The target is the ribosomal silencing factor RsfS, with the sequence MPATEHAADLTLAAARAAADKKAAHLTAIDVSERLGLTDVFLLASGSNDRHVHAIVDAVDEAMQRAGAKRRTREGFADAHWVLVDYGDVVVHVLQNEDREFYSLERLWKDCPVIELPEDLTAPDRRVDDEEGGEKGAVS

The starting design is a 72-residue minibinder: GVEEVLRTFRREHPNSPAVEFVDELAYLYEEAKEMLKNGEISKKQYKIKYRMILGVLRWLLRRAREKAAAEQ

Computed backbone of the complex, before any changes:
Amino acid sequence: MPATEHAADLTLAAARAAADKKAAHLTAIDVSERLGLTDVFLLASGSNDRHVHAIVDAVDEAMQRAGAKRRTREGFADAHWVLVDYGDVVVHVLQNEDREFYSLERLWKDCPVIELPEDLTAPDRRVDDEEGGEKGAVS
Amino acid sequence: GVEEVLRTFRREHPNSPAVEFVDELAYLYEEAKEMLKNGEISKKQYKIKYRMILGVLRWLLRRAREKAAAEQ
């Protein structure tokens, strides 16, 4: 059974809120048939812990306005990976550098990707304003 | 930890379609342990990946229990 129209509407609300906070790599995945526990995983990435927090907070506000109750939230304090369960949609927000390392795409590589509007996924739509210091270089 | 949640999920929900995701998470867990042992990742990287794997497994178990209760 494919994701419902309601789940698609919630996904767009969450994705728009994340995009407004300049989240990277927005990806929506229909997990309804393979997982059987929710309809959609929405993935988003931030550049650091403060950026991840801002994305999660914005998504939470948008989902509340859309009438989706937050069921649980995991990992917020650590901010390397945050999971927020809104029932039919589960949002994952990760730091950019951790996303490649986590290999999350392997978990749902066989699930259909849900197309998001181009204005939410265009890489240059919001100027990357990642502040420096961020090299994390070891000398 | 991860091993306990894996065992619990498999015992309580062996017929859940989510078992495939649980098995993939178990594989990622074993892979992460091997990478740490081989020096391919740092202890910090391992802990971050461990927490993610554990968190997703706990979420899966909670939702599977809720679904089972609702089908009662």

All structures and binding effects here are estimates from computation, and only experiments could confirm them.

The binder meets RsfS mainly through two helices. On its second helix, Pro17 and Phe21 lie against target Leu35, while Glu24 and Glu31 pair with target Arg34 and Arg106. On its third, Met52 and Val56 touch target Trp81, Trp59 rests on the target's strands, and Arg51, Arg62 and Arg63 form salt bridges. Each step is compared with the working design, the best so far.

Problem 1. In which direction does predicted affinity move with Val56Tyr?

Solution. Nowhere much, so Val56 stays. The valine, on the binder's third helix, touches target Trp81. Tyrosine keeps that contact, reaches target Leu83 and His92, and hydrogen-bonds to the histidine. There is apparently room for a ring, but the extra contacts bring no clear gain.

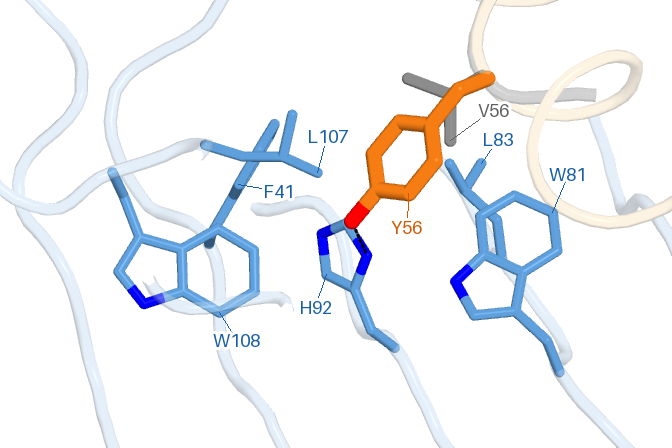
Val56Tyr beside target Trp81, Leu83 and His92, with the old side chain gray, the new one orange and target residues blue. The close-ups each come from a single predicted structure, whose polar contacts are dashed; some don't hold up in repeat predictions, and the text doesn't count them.

Problem 2. Would the Arg63Met variant be expected to bind more weakly than the working design, or more strongly?

Solution. More weakly, most likely. Binder Arg63 forms a salt bridge with target Asp85 and hydrogen-bonds to the backbone of target Leu37 and Gly87. Methionine keeps only the packing against Leu37. Losing these polar bonds probably outweighs any relief from removing a positive charge near target Arg71.

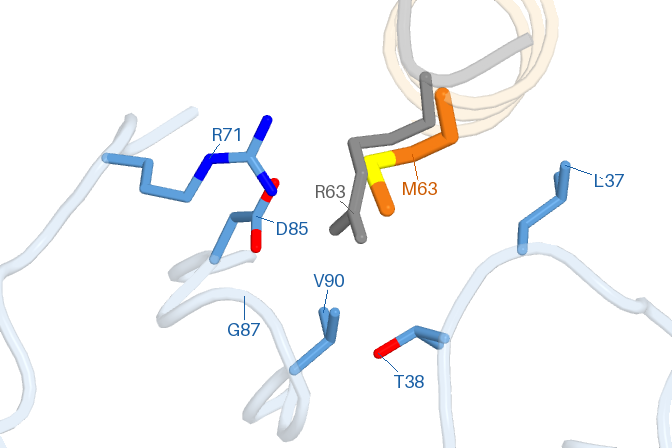
Arg63Met with target Leu37, Arg71, Asp85 and Gly87.

Problem 3. What verdict would you give Glu31Ala for predicted binding?

Solution. Favourable, and it enters the working design. This second-helix position gives up its salt bridge to target Arg106, and alanine makes no lasting contact. Meanwhile binder Leu28 moves from target Leu107 to Phe101 and Tyr102, and binder Ile48 gains target Asp78. The benefit may come from this repacking, since an exposed salt bridge is often worth little.

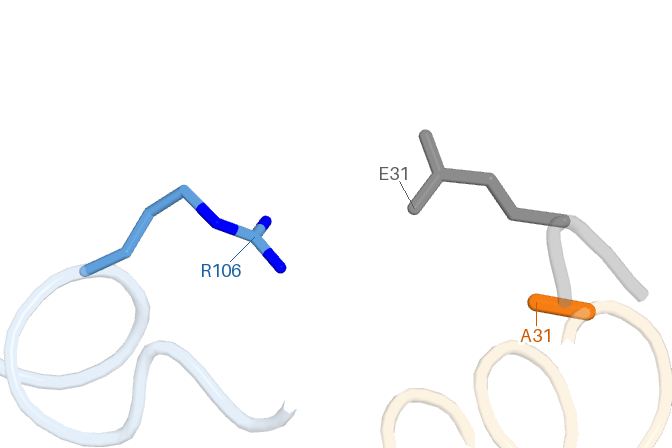
Glu31Ala with target Arg106.

Problem 4. Is the Arg51Gln variant predicted to retain less affinity than the working design?

Solution. Yes, it retains less. From the binder's third helix, Arg51 pairs with Asp78 in a target loop. Glutamine is shorter and uncharged and finds no stable partner, which suggests that this particular salt bridge does useful work.

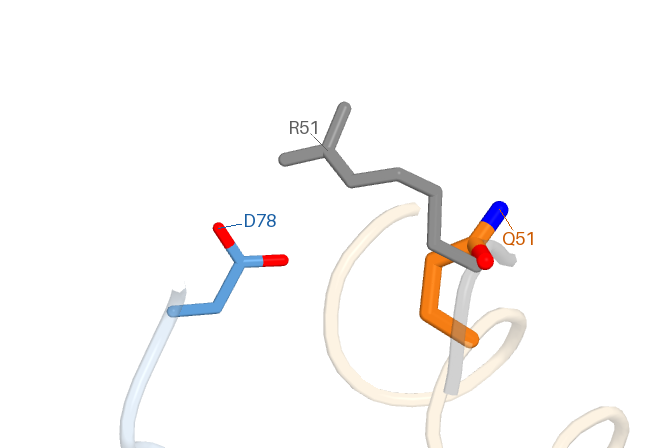
Arg51Gln with target Asp78.

Problem 5. Which way does computed affinity move with Glu24Asp?

Solution. Downward. In the working design, binder Glu24 pairs with target Arg106 and lies against Leu107. Aspartate still touches Leu107 but pairs with target Arg34, while binder Glu20 loses its own bridge to that arginine. The charge is unchanged, so shorter reach and the exchange of partners are plausible causes.

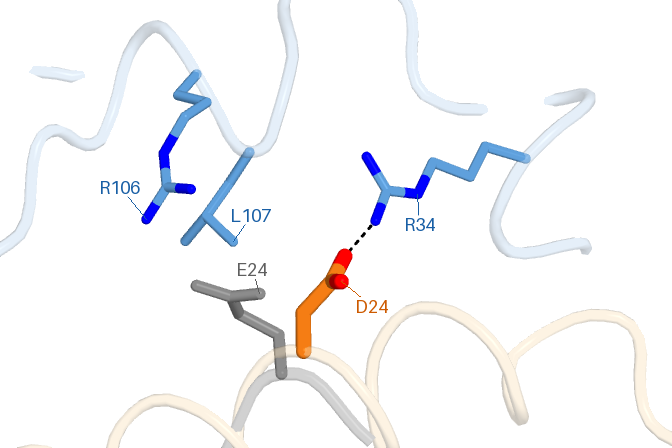
Glu24Asp with target Arg34, Arg106 and Leu107.

Problem 6. Should the Met52Leu variant bind more weakly or more strongly in the model?

Solution. Probably more weakly. Binder Met52, on the third helix, now lies against target Glu74 and Trp81. Leucine keeps Trp81 and trades Glu74 for Tyr102. Its branched shape may fit less comfortably than flexible methionine, though the contacts alone do not explain the loss.

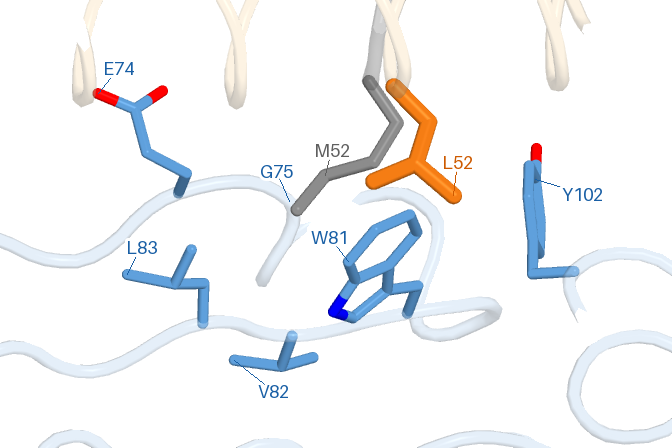
Met52Leu with target Glu74, Trp81 and Tyr102.

Problem 7. How would you judge Arg51Tyr for modelled binding?

Solution. Unfavourable; binding falls a long way. Like glutamine, tyrosine gives up the bridge to target Asp78 and makes no lasting contact in return. The binder's Pro17 and Ala18 also lose target Leu35 and Leu37. That wider disturbance may be why the penalty exceeds glutamine's.

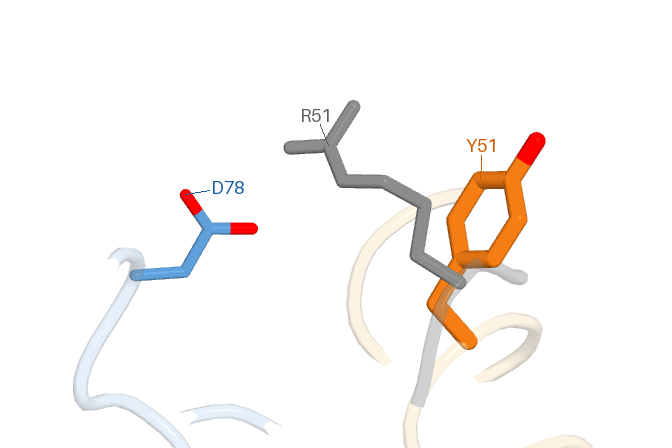
Arg51Tyr with target Asp78.

Problem 8. Does the Leu28Met variant keep less predicted affinity than the working design?

Solution. Yes, it keeps less. Leu28, on the binder's second helix, sits against the rings of target Phe101 and Tyr102. Methionine leaves both for target Leu107, and binder Phe21 loses target Phe41. Both side chains are hydrophobic, so leucine's shape seems to be what suits this aromatic patch.

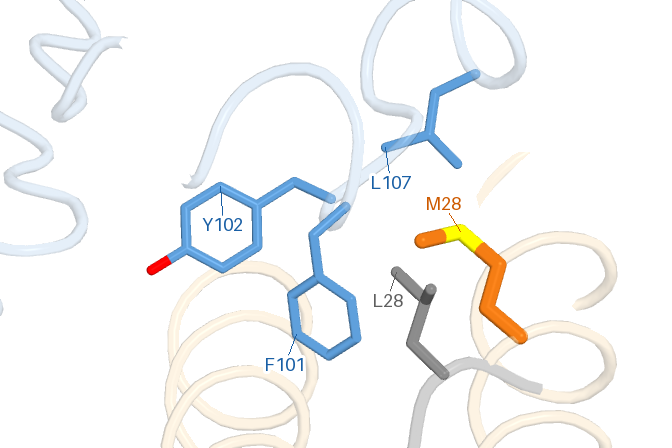
Leu28Met with target Phe101, Tyr102 and Leu107.

Problem 9. Where does Trp59Leu take the predicted affinity?

Solution. Downward. Binder Trp59 covers Phe41, Leu83, Asp85 and Val90 on the target's strands and hydrogen-bonds to Asp85. Leucine touches only Asp85 and Val90 and cannot make that bond, and the binder shifts on the target. The site appears to need a broad ring carrying a hydrogen-bond donor.

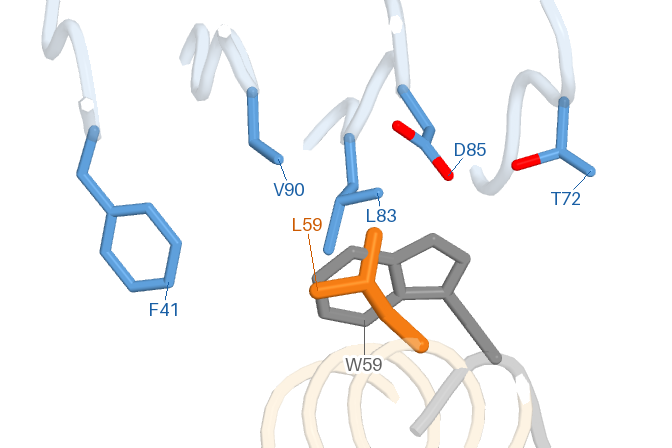
Trp59Leu with target Phe41, Leu83, Asp85 and Val90.

Problem 10. Would you expect weaker or stronger binding from Val56Asn?

Solution. Weaker, most likely. Binder Val56 now touches both Trp81 and Leu83 of the target, whereas asparagine keeps only Trp81. Its amide gains no hydrogen bond to the target, and placing an unpaired polar group against this hydrophobic surface is probably costly.

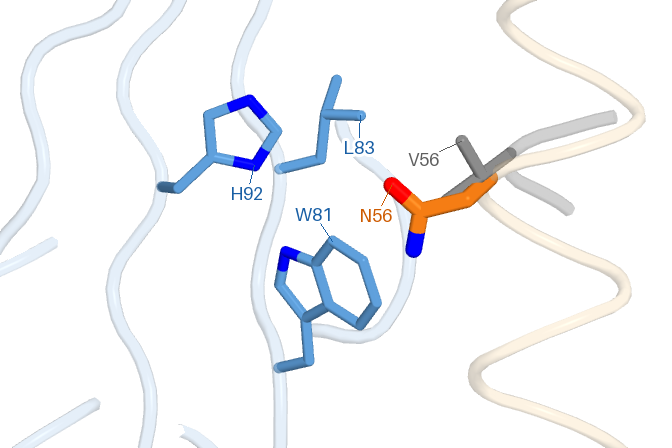
Val56Asn with target Trp81 and Leu83.

Problem 11. What is your verdict on Pro17Leu for computed binding?

Solution. Favourable; binding rises, and Leu17 joins Ala31 in the working design. Proline, early in the binder's second helix, touches only target Leu35. Leucine keeps that contact and extends to target Arg34, while binder Trp59 picks up target Thr72. A larger nonpolar side chain plausibly covers this end of the target helix better.

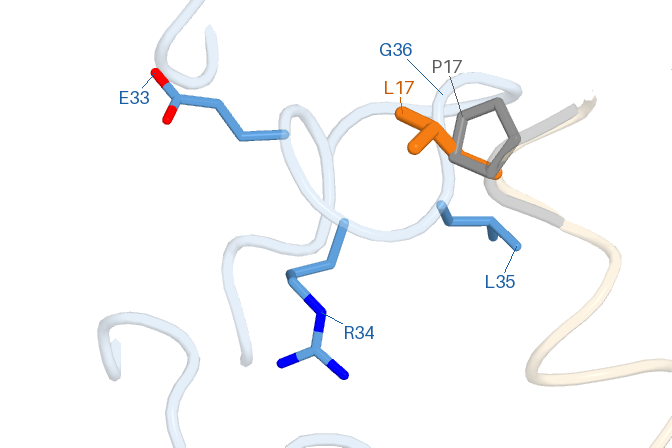
Pro17Leu with target Arg34 and Leu35.

Problem 12. Does the Arg51Ala + Val56Trp variant retain less affinity in the prediction?

Solution. Yes, far less. Alanine removes the binder's bridge to target Asp78. Tryptophan keeps target Trp81, loses Leu83 and reaches Phe41, His92 and Trp108, while binder Leu25 comes away from Trp81. Steps 4 and 7 make the missing arginine a suspect, but the bulky ring may contribute, and this pair cannot separate the two.

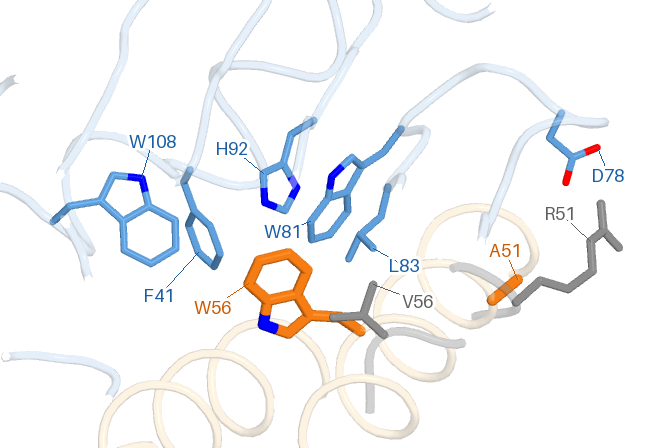
Arg51Ala + Val56Trp with target Phe41, Asp78, Trp81, His92 and Trp108.

Problem 13. In which direction does modelled affinity move with Phe21His + Ile48Met?

Solution. Steeply downward. Binder Phe21 nestles among target Leu35, Phe41, Trp81, Leu104, Leu107 and Trp108. Histidine hydrogen-bonds to Trp108 but loses Phe41, Trp81 and Leu104. At binder position 48, methionine keeps target His80 and exchanges Asp78 for Tyr102. A smaller, polar ring in a hydrophobic pocket is a likely cost, although neither change is tested alone.

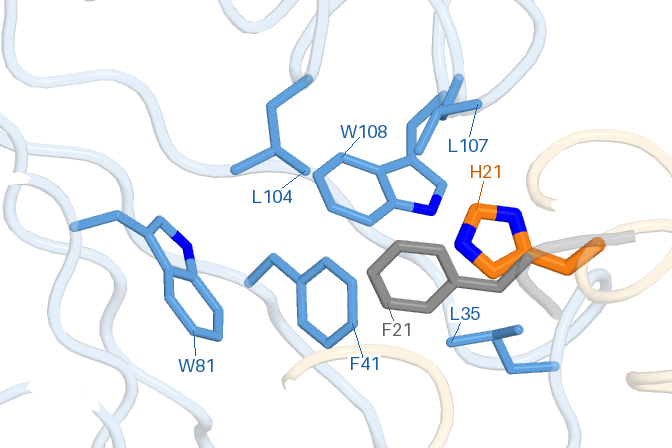
Phe21His with target Leu35, Phe41, Trp81, Leu104, Leu107 and Trp108.

Problem 14. Is the Met35Glu + Gly55Ser variant predicted to bind more weakly or more strongly?

Solution. More weakly, most likely. Binder Met35, on the second helix, rests on target Phe101, a contact that glutamate abandons. Binder Gly55 only grazes target Glu74, whereas serine hydrogen-bonds to it. Binder Leu17 also loses target Arg34 and Leu35. The new bond seemingly fails to repay the lost packing, but the blame cannot be assigned to either change.

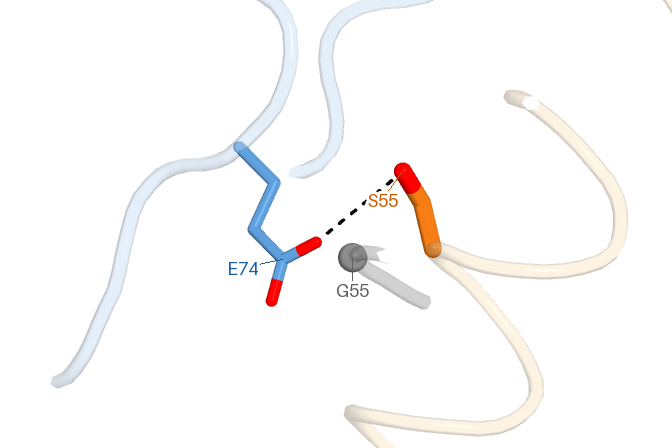
Gly55Ser with target Glu74.

Problem 15. What verdict does Leu17Arg earn for predicted binding?

Solution. Unfavourable; binding goes down. Arginine keeps target Leu35 but trades Arg34 for Glu33, hydrogen-bonding to its backbone without forming a salt bridge. Binder Lys67 also loses its bond to the backbone of target Gly36. Together with step 11, this suggests that the spot beside target Arg34 suits nonpolar bulk better than another positive charge.

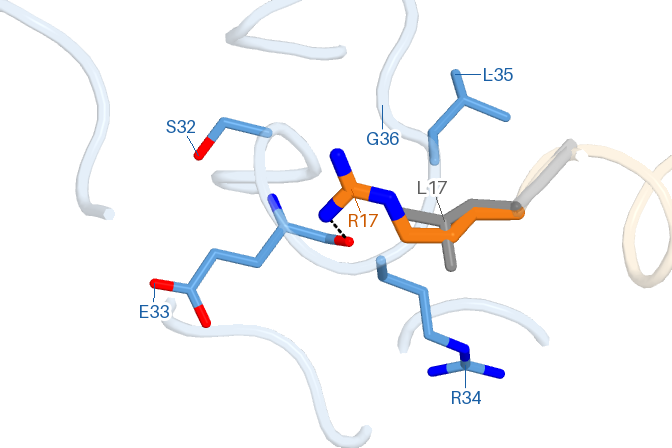
Leu17Arg with target Glu33, Arg34 and Leu35.

Problem 16. Does the Met52Phe variant hold less computed affinity than the working design?

Solution. Yes, it holds less. Phenylalanine keeps target Trp81, leaves Glu74 and reaches Tyr102, Leu104 and Leu107. Farther away, however, binder Leu17 and Ala18 lose their hold on target Arg34, Leu35 and Leu37. The rigid ring may win its local contacts at the expense of the overall fit.

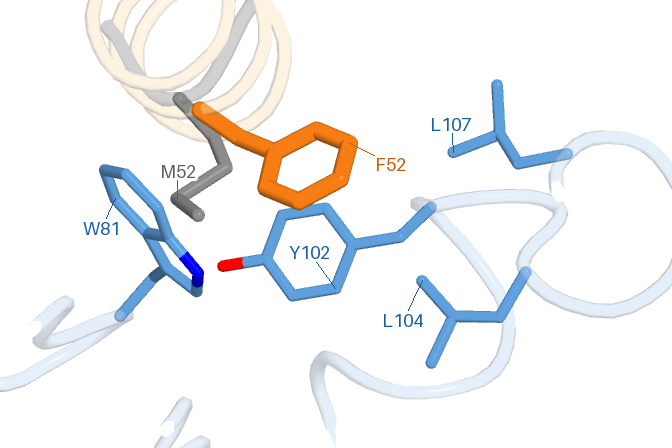
Met52Phe with target Trp81, Tyr102, Leu104 and Leu107, the old binder laid onto the new pose.

Problem 17. Which way does predicted affinity go with Met52Asn + Val56Ala?

Solution. Upward, and both changes enter the working design. Asparagine keeps target Trp81, leaves Glu74 and hydrogen-bonds to Tyr102. Alanine keeps Trp81 but gives up Leu83. Binder Trp59 regains target Phe41, and binder Glu20 reaches target Leu107. Smaller side chains may let the helix settle better, and this amide, unlike that in step 10, has a partner. Neither change can be credited alone.

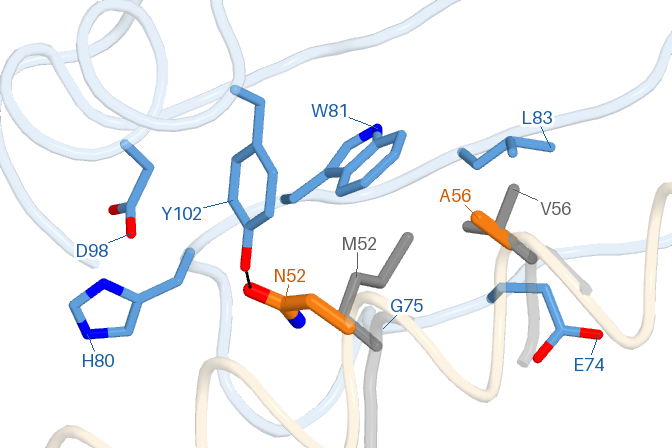
Met52Asn + Val56Ala with target Glu74, Trp81, Leu83 and Tyr102.

Problem 18. Would the Arg62Lys variant be expected to bind more weakly, or more strongly?

Solution. Probably neither; the two are roughly equal, and Arg62 stays. This third-helix arginine hydrogen-bonds to target Thr72 and pairs with Glu74. Lysine keeps a bond to Thr72 and replaces the salt bridge with a hydrogen bond to the backbone of target Arg71, apparently an even trade.

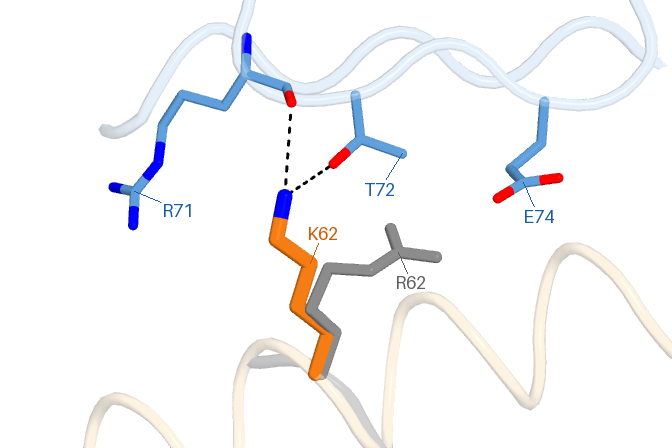
Arg62Lys with target Arg71, Thr72 and Glu74.

Problem 19. How would you rate Glu66Met for modelled binding?

Solution. Neutral; binding is about flat, and Glu66 stays. The glutamate, toward the end of the binder's third helix, pairs with target Arg71, which methionine merely brushes. This bridge at the edge of the interface seems to contribute little.

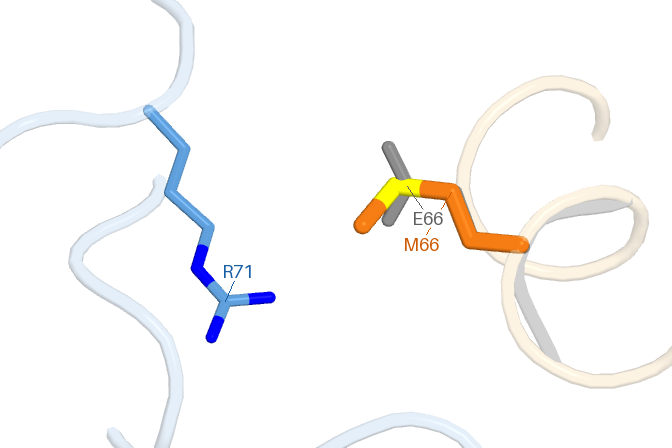
Glu66Met with target Arg71.

The best design overall carries Pro17Leu + Glu31Ala + Met52Asn + Val56Ala. It is predicted to bind far better than the starting design, and its interface is modelled with confidence. Its sequence is GVEEVLRTFRREHPNSLAVEFVDELAYLYEAAKEMLKNGEISKKQYKIKYRNILGALRWLLRRAREKAAAEQ

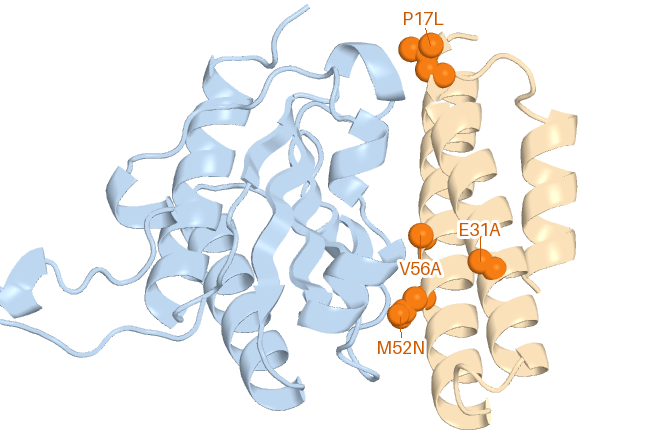
The final complex, with the target pale blue, the binder pale orange and side chains that differ from the start as orange spheres.

For RsfS, the predictions favour a hydrophobic centre held by a few well-placed charges. On the binder's second helix, they prefer leucine at 17 against target Arg34 and Leu35, and leucine at 28 against target Phe101 and Tyr102. Phenylalanine at 21, in the pocket by target Trp108, and methionine at 35 also look worth keeping, although each is replaced only in a paired change. Glutamate does better than aspartate at 24, and alanine better than glutamate at 31.

On the third helix, the predictions favour tryptophan at 59 over the target's strands, arginine at 51 for target Asp78, and arginine at 63 for target Asp85 and the neighbouring backbone. Beside target Trp81, the best combination tried is compact: asparagine at 52, bonded to target Tyr102, with alanine at 56. The salt bridges from binder positions 62 and 66 appear dispensable.

The predictions argue against removing the binder's arginines at 51 and 63, shrinking its ring at 59, putting a positive charge at 17 or leaving an amide unpaired at 56. They also discourage adding bulk just to gain contacts, since larger rings at 52 and 56 touch more of the target without improving computed binding.